Designing a minibinder against a Paenibacillus DUF7210 protein

The target was a DUF7210 domain-containing protein from Paenibacillus, possibly a single domain of it. The binding site covered its last helix and the loops on either side.

Target sequence: MEVTLLKGIKYKKQPYKAGESIEVDSKDIAEMVAKGVLPEDTEIPEIDEDKEPVETDIDKMKVDELRGYAEKNSIDLGDAKSKPEILNAIKEAEAVANANTTA

The starting binder, 90 residues long: SNPMERIFRRFLSPEAAQKMQNGFAYVVSKGDKEFTELAPDFLEKLSQAKSIKEAIKIGNDFAKKATKSLMARNAFLLFAKYAREKLAAQ

In silico complex, binder last:
């Protein structure tokens, strides 16, 4: 989210000056408004944890993220504990959902 | 002329019913013994069901019965998911 600063600040170890427009993580907006760095009328965005596109590459996800993905998609992981086991379980479940067995 | 698809269409959208038929055929083609043993009873129970809510329960119940094959379990859970989506769309 791009914002214009009311005051000079140090953000992620980089100095910025008043009047400067910088890109700020949505989670940081509320704190910056509270500190008086942003206008009080700044709309505080809801953090959209489901913003990931439908083309999400599950091979790149961490184990915790894979478990959340499975829960969101109603996929049972059984006793899978390691990342390879969890990935295999998800891929097998999605193969069933996406099967094309036209006669 | 496909009895399985006809049963699914009672509780699922037309698209989901086709996907579910394809998914069941896929699991059978993998040689899953537990699924092959459970699927006839599942379809019989569905043929007797009177509501989408009852069909959802049947899907969840059969997922619990699939204690050996995760693929079978997830096939039944997929049915329950599609049925919930159909119910929510009403």
């Amino acid at each position: 989210m791009e914002v214009t600063l009311l005051k000079g600040i140090k953000y992620k170890k980089q100095p910025y000056k008043a009047g400067e427009s910088i890109e700020v993580d949505s989670k940081d907006i509320a704190e910056m408004v509270a500190k008086g760095v942003l206008p009080e009328d700044t709309e505080i965005p809801e953090i959209d944890e489901d913003k990931e596109p439908v083309e999400t590459d599950i091979d790149k996800m961490k184990v915790d993220e894979l478990r959340g993905y499975a829960e969101k998609n109603s996929i049972d992981l059984g006793d899978a504990k390691s990342k390879p086991e969890i990935l295999n379980a998800i891929k097998e479940a999605e193969a069933v959902a996406n099967a094309n067995t036209t006669a | 002329s496909n009895p399985m698809e006809r049963i699914f269409r009672r509780f699922l959208s037309p698209e989901a019913a086709q996907k579910m038929q394809n998914g069941f055929a896929y699991v059978v083609s993998k040689g899953d013994k537990e699924f092959t043993e459970l699927a006839p009873d599942f379809l019989e129970k569905l043929s007797q069901a009177k509501s989408i809510k009852e069909a959802i329960k049947i899907g969840n119940d059969f997922a619990k019965k699939a204690t050996k094959s995760l693929m079978a379990r997830n096939a039944f859970l997929l049915f329950a998911k599609y049925a919930r989506e159909k119910l929510a769309a009403q």

All structures and outcomes here were computed, and none was checked by experiment. Each candidate was made from, and compared with, the parent sequence, meaning the best design up to that point.

At the start, binder helix 2 placed Asn22, Tyr26 and Val27 against the target stretch from Ala95 to Thr101. On binder helix 5, Leu70, Arg73 and Asn74 gathered around target Asp76, while Met71 and Leu78 rested on the target's last helix and Lys81 and Arg84 reached its Ser74.

With N22L+N74Q+A75I, the binder was expected to bind far less tightly. Binder Asn22 had hydrogen-bonded to target Thr101, and Asn74 to the backbone of target Asp76. A leucine side chain cannot form such bonds, and glutamine holds its amide farther out, so both may have been lost. The complex could not be modelled reliably.

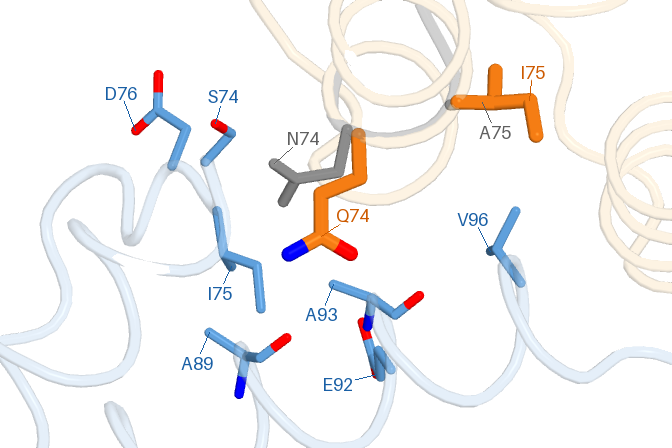
N74Q+A75I laid onto the parent pose near target Asp76, Ala93 and Val96, with old side chains gray, new ones orange and target residues blue. Each close-up shows one of several predicted models, with close polar atoms joined by dashes; the text goes by what most predictions agree on, which may be fewer bonds.

Y26F+A75M+Y82F was predicted to be unfavorable for binding. Lacking the tyrosine hydroxyl, binder Phe26 kept target Val96 and Ala99 but lost Ala95. Met75 gained packing against target Val96, while Met71 left target Glu92 and position 82 lost its faint contact with target Ala97. The added nonpolar bulk apparently did not repay these losses.

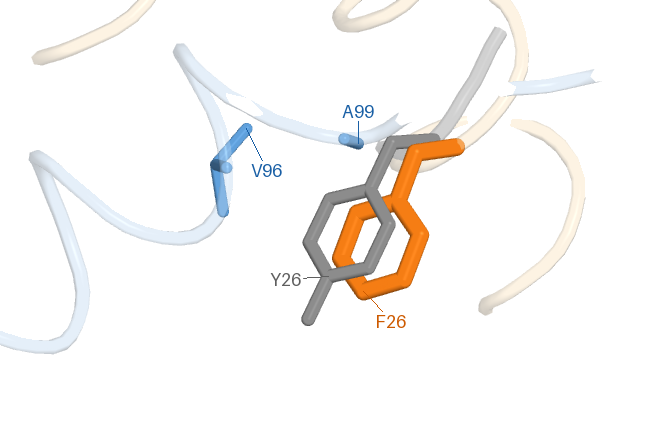
Y26F beside target Val96 and Ala99, with the old binder laid onto the new pose.

After R73K+L77A+L78I, predicted binding was far worse than that of the parent sequence, and the binder's placement was uncertain. Binder Arg73 had formed a salt bridge with target Asp76, and Leu78 had rested on target Ala97. Lysine keeps the charge and isoleucine the hydrophobicity, so reach and shape may have mattered, as may the shortening of binder Leu77.

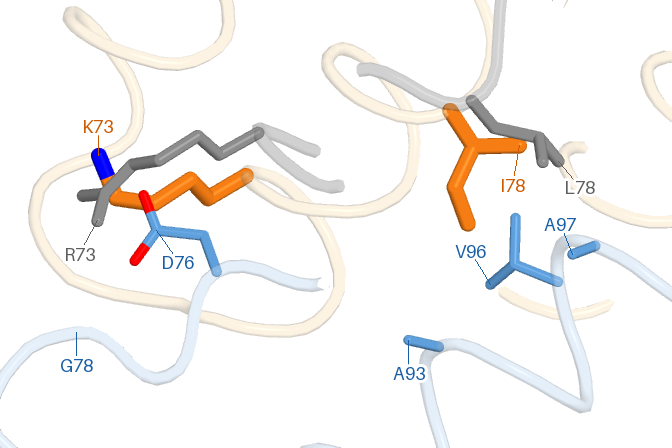
L78I+R73K near target Asp76, Val96 and Ala97.

With L70R+K81E+Y82H, much weaker binding was expected, and no dependable pose emerged. Binder Leu70 had lain along target Asp76, Leu77 and Gly78, Lys81 against target Ser74, and Tyr82 just within reach of target Ala97. Reversing the charge at 81 may have suited this acidic target poorly, but the changes could not be separated.

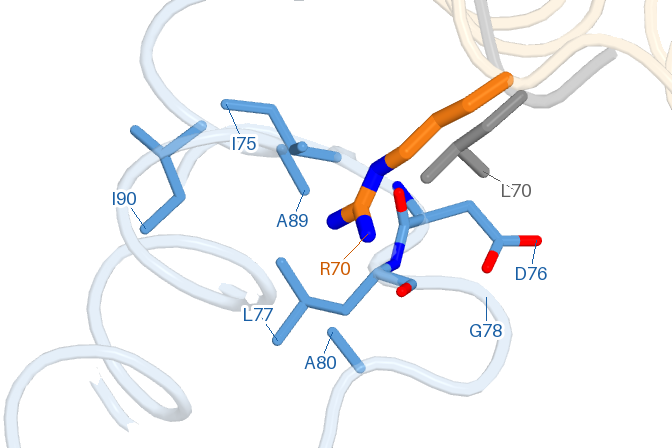
L70R laid onto the parent pose near target Asp76, Leu77 and Gly78.

G59A+N60E+L70R was computed to be favorable and became the parent sequence. Binder Arg70 kept the leucine's contact with target Leu77 and traded target Asp76 and Gly78 for Ala89 and a salt bridge with Glu92. Arginine can pack with its stem and pair with an acid at its tip, a plausible source of the gain. Positions 59 and 60 made no lasting target contact, though they may have helped indirectly.

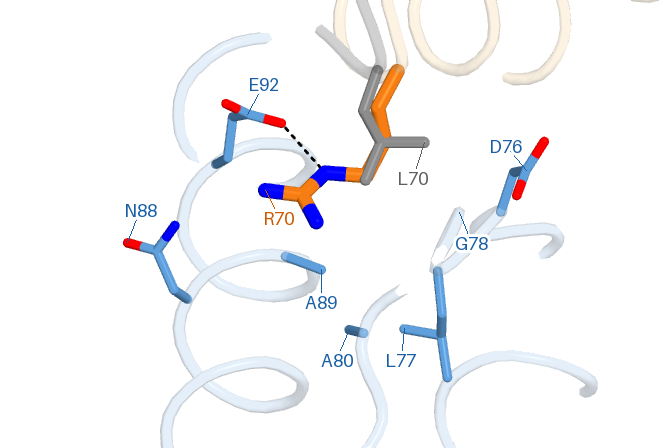
L70R among target Leu77, Ala89 and Glu92.

After R73E+N74F+Y82L, modelled binding fell far below that of the new parent sequence, with no trustworthy docking. Binder Glu73 put a negative charge where arginine had paired with target Asp76, and Phe74 removed the amide that bonded to that residue's backbone. Repulsion and crowding were both likely.

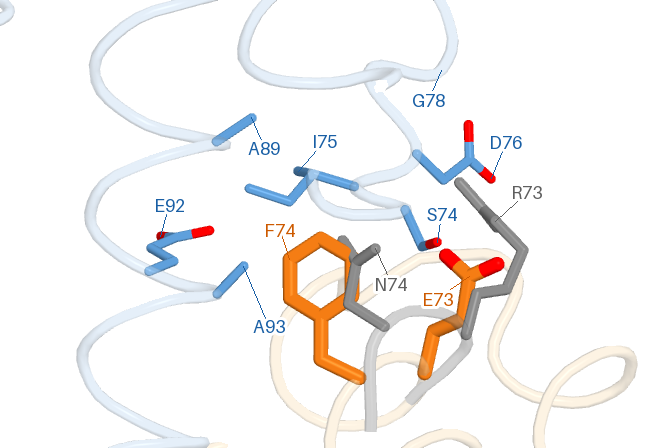
N74F+R73E around target Ile75, Asp76 and Ala93.

With A25L+Y26D+L77K, the binder was expected to hold less tightly. Binder Asp26 reached only target Ala99, where the tyrosine had also covered Ala95 and Val96, and binder Leu78 lost a contact with Val96 present in the parent sequence. A short, charged side chain seemed a poor match for that nonpolar patch. Binder Leu25 and Lys77 only grazed the target, although Arg70 gained packing against target Asp76.

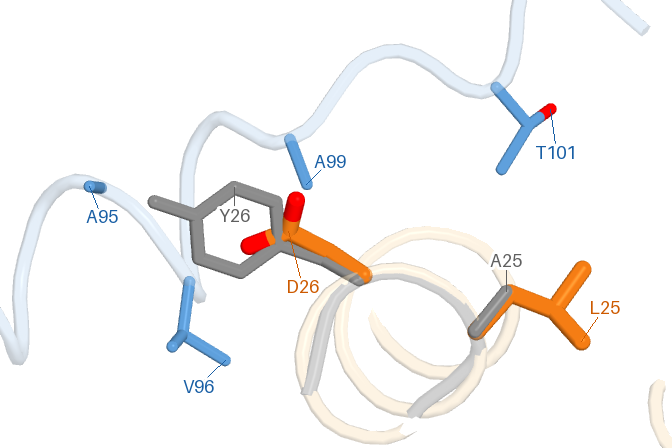
Y26D+A25L beside target Ala95, Val96, Ala99 and Thr101.

Y26F+N74S+A75F was predicted to be strongly unfavorable. Binder Phe26 kept the tyrosine's contacts this time, and Phe75 reached target Val96. Ser74, however, retained only target Ala93, losing Ile75, Asp76 and the backbone hydrogen bond, probably because serine was too short. Binder Arg70 also came away from target Leu77, and binder Leu78 from target Val96.

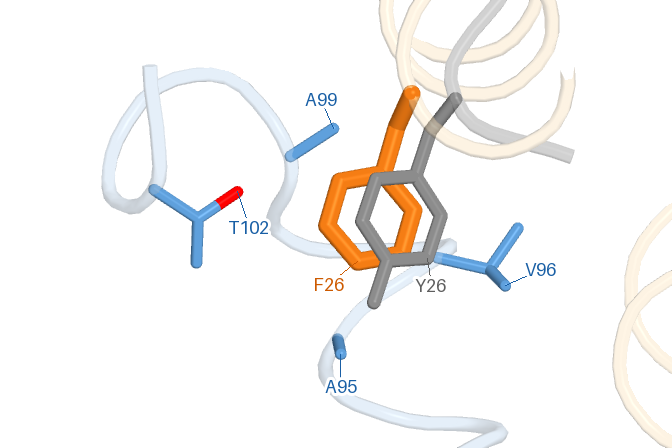
Y26F against target Ala95, Val96 and Ala99.

After Y26L+R70H+R73Y, computed binding was much poorer than the parent sequence's, and the model could not place the binder with confidence. The replaced arginines had formed salt bridges with target Glu92 and Asp76, which a mostly neutral histidine and a tyrosine would hardly preserve. The binder also gave up the ring that covered target Val96.

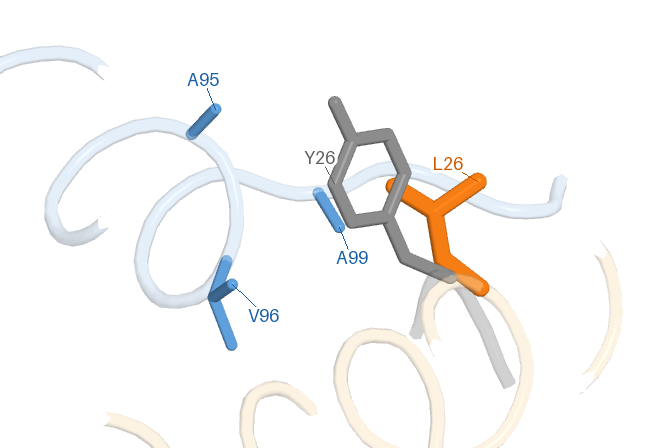
Y26L laid onto the parent pose by target Ala95, Val96 and Ala99.

With G23A+R70I+L77K, far looser binding was expected. Binder Ala23 gained packing against target Val96, and Lys77 a salt bridge with target Asp76. But Ile70 met only target Gly78, losing Leu77, Ala89 and the Glu92 bridge, while binder Met71 and Leu78 lost target Glu92 and Val96 respectively. Another charge beside Asp76 appeared to be no substitute for the arginine's link between target loop and helix.

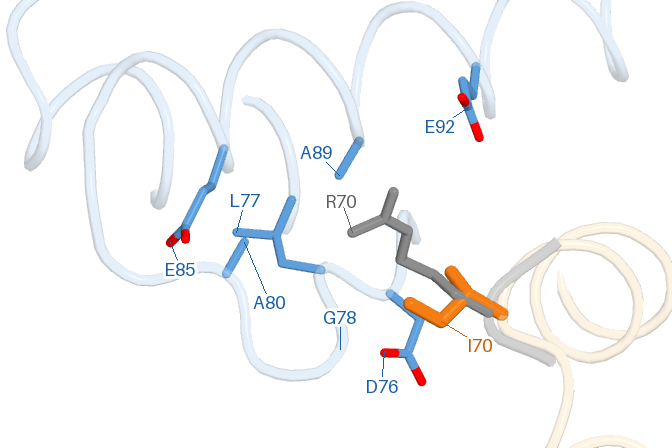
R70I near target Leu77, Gly78, Ala89 and Glu92.

P3Y+G23A+E37R was favorable in the prediction and was carried forward as the parent sequence. Binder Gly23 had only brushed target Val96 and Ala99, whereas alanine settled against Val96, even as binder Leu78 lost that contact. The methyl group may have filled a small gap and steadied helix 2. Binder Tyr3 and Arg37 had no persistent target contact, but an effect through folding or overall charge remained possible.

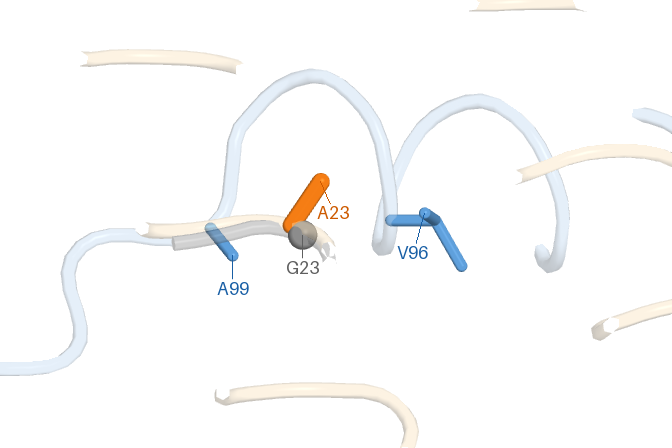
G23A next to target Val96 and Ala99.

After N22T+N74Y+K81Y, predicted binding was far worse than that of this parent sequence, leaving the pose unresolved. Binder Asn22 and Asn74 had hydrogen-bonded to the target backbone at Ala99 and Asp76 respectively, while Lys81 was by then marginal. Tyrosine was probably too large for the asparagine's place among target Ile75, Asp76 and Ala93.

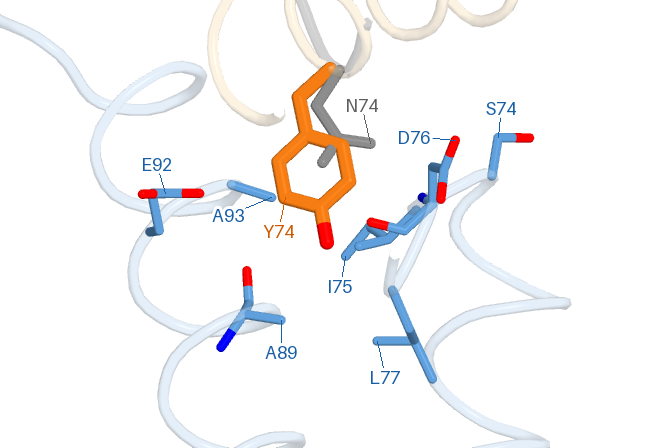
N74Y laid onto the parent pose among target Ile75, Asp76 and Ala93.

With K19Q+R73A+L78F, the binder was expected to bind much more weakly. Binder Gln19 gained a hydrogen bond to the backbone of target Ala97, and Phe78 spread across target Ile75, Ala93, Val96 and Ala97. Yet Ala73 lost the salt bridge with target Asp76, and the binder shifted. The new contacts may have come at the cost of the original fit.

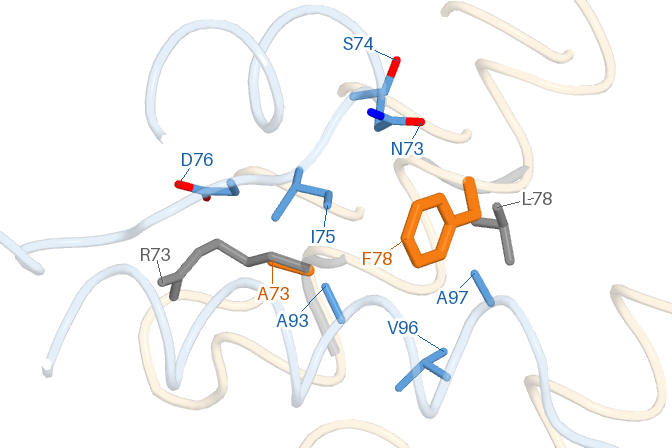
L78F+R73A near target Ile75, Asp76 and Ala97, with the old binder laid onto the new pose.

A23Y+N74Q+L78V was modelled as highly unfavorable and gave no reliable complex. Binder Tyr23 brought a large ring to where a methyl already met target Val96, and Val78 shortened the side chain facing target Ala97. Glutamine at binder position 74 again accompanied a large loss, consistent with a need for asparagine's length.

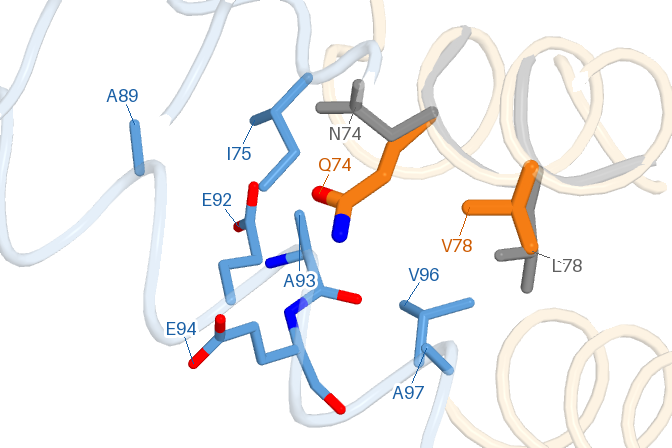
N74Q+L78V laid onto the parent pose near target Ile75, Ala93 and Ala97.

After A23Q+R73E+K81V, expected binding was far weaker than the parent sequence's, and the binding geometry was unclear. Binder Glu73 again replaced the salt bridge to target Asp76 with likely repulsion. Gln23 also put a longer, polar group where alanine had met the nonpolar target Val96.

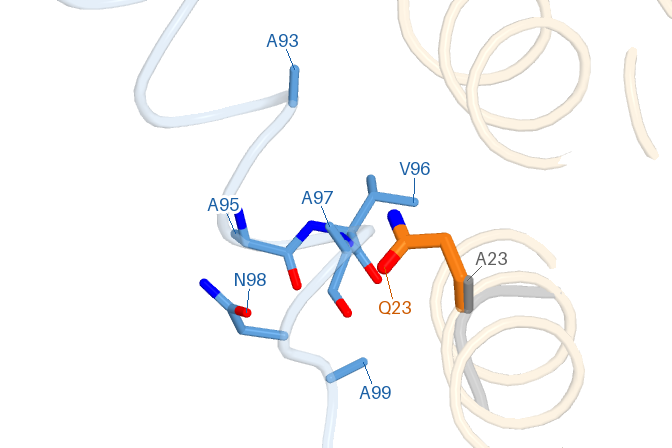
A23Q laid onto the parent pose near target Val96, Ala97 and Ala99.

With K19Y+A75V+K81P, the predicted hold on the target was far weaker, with no settled pose. All three original residues had only skimmed the target, so their contacts did not explain the result. Proline may have disrupted binder helix 5, and valine also suits helices less well than alanine.

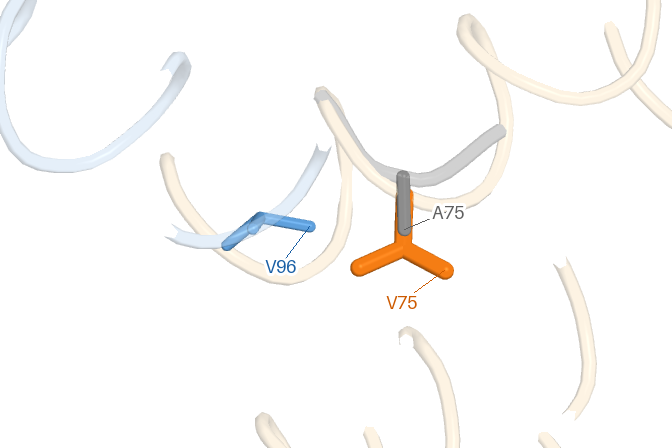
A75V beside target Val96.

A23D+A25V+L77E was computed to be very unfavorable, and no credible arrangement was found. Binder Asp23 put a charge at the position facing target Val96, while Glu77 replaced a leucine lying near target Ser74 and Asp76. Burying one acid and bringing another close to an aspartate could both have been costly.

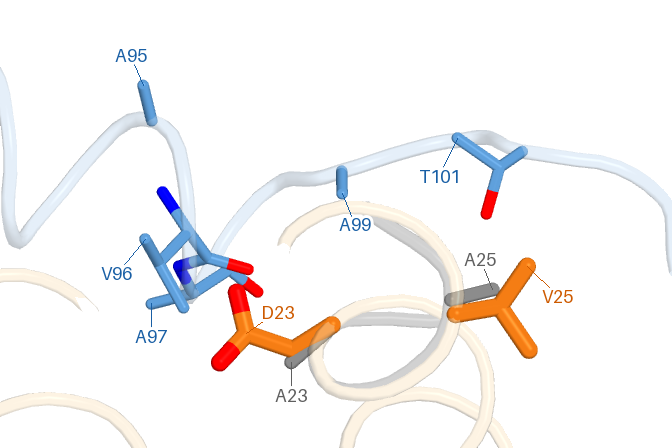
A25V+A23D laid onto the parent pose near target Val96, Ala99 and Thr101.

After A23M+M71L+Y82F, predicted binding was far below that of the parent sequence, and the pose was too uncertain to interpret. Binder Met23, though nonpolar, may have been too large beside target Val96. Branched Leu71 may have lacked methionine's reach to target Glu92 and Val96. The part played by Y82F was unknown.

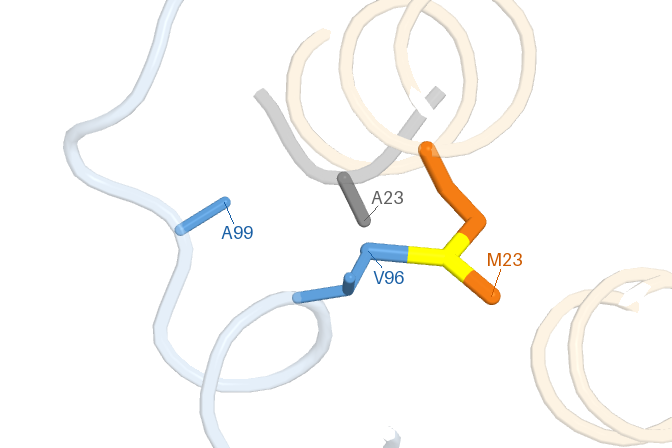
A23M beside target Val96 and Ala99.

The best design overall combined G59A+N60E+L70R with P3Y+G23A+E37R. Its predicted binding was far better than that of the starting binder, and its interface was modelled with confidence.

Final sequence: SNYMERIFRRFLSPEAAQKMQNAFAYVVSKGDKEFTRLAPDFLEKLSQAKSIKEAIKIAEDFAKKATKSRMARNAFLLFAKYAREKLAAQ

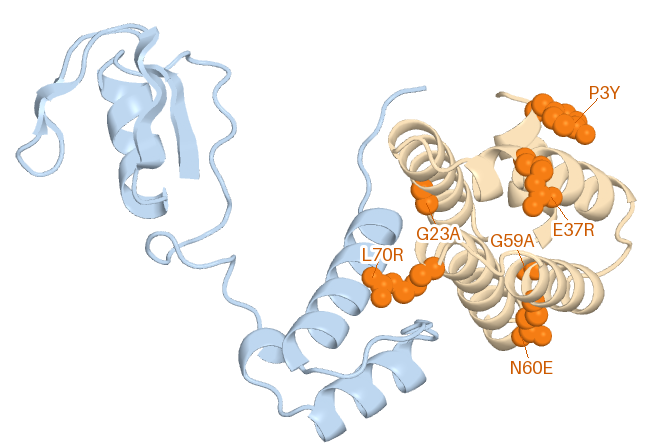
The final complex, with the target pale blue, the binder pale orange and side chains that differ from the start as orange spheres.

The predictions favored a binder that held the target's Asp76 loop and last helix together. On binder helix 5, that meant arginine at 70 for target Glu92, arginine at 73 for target Asp76, and asparagine at 74 for the Asp76 backbone, supported by nonpolar Met71 and Leu78. On helix 2, they favored a small alanine at 23, an aromatic tyrosine at 26 and valine at 27 around target Val96, with Asn22 bonding to the backbone of target Ala99.

The predictions disfavored candidates that replaced either arginine or Asn74, put anything larger than alanine at 23, enlarged Ala75, placed acids opposite target Asp76 or Val96, or introduced proline into helix 5. Every candidate carried several changes, so each of these preferences remained an inference from combinations.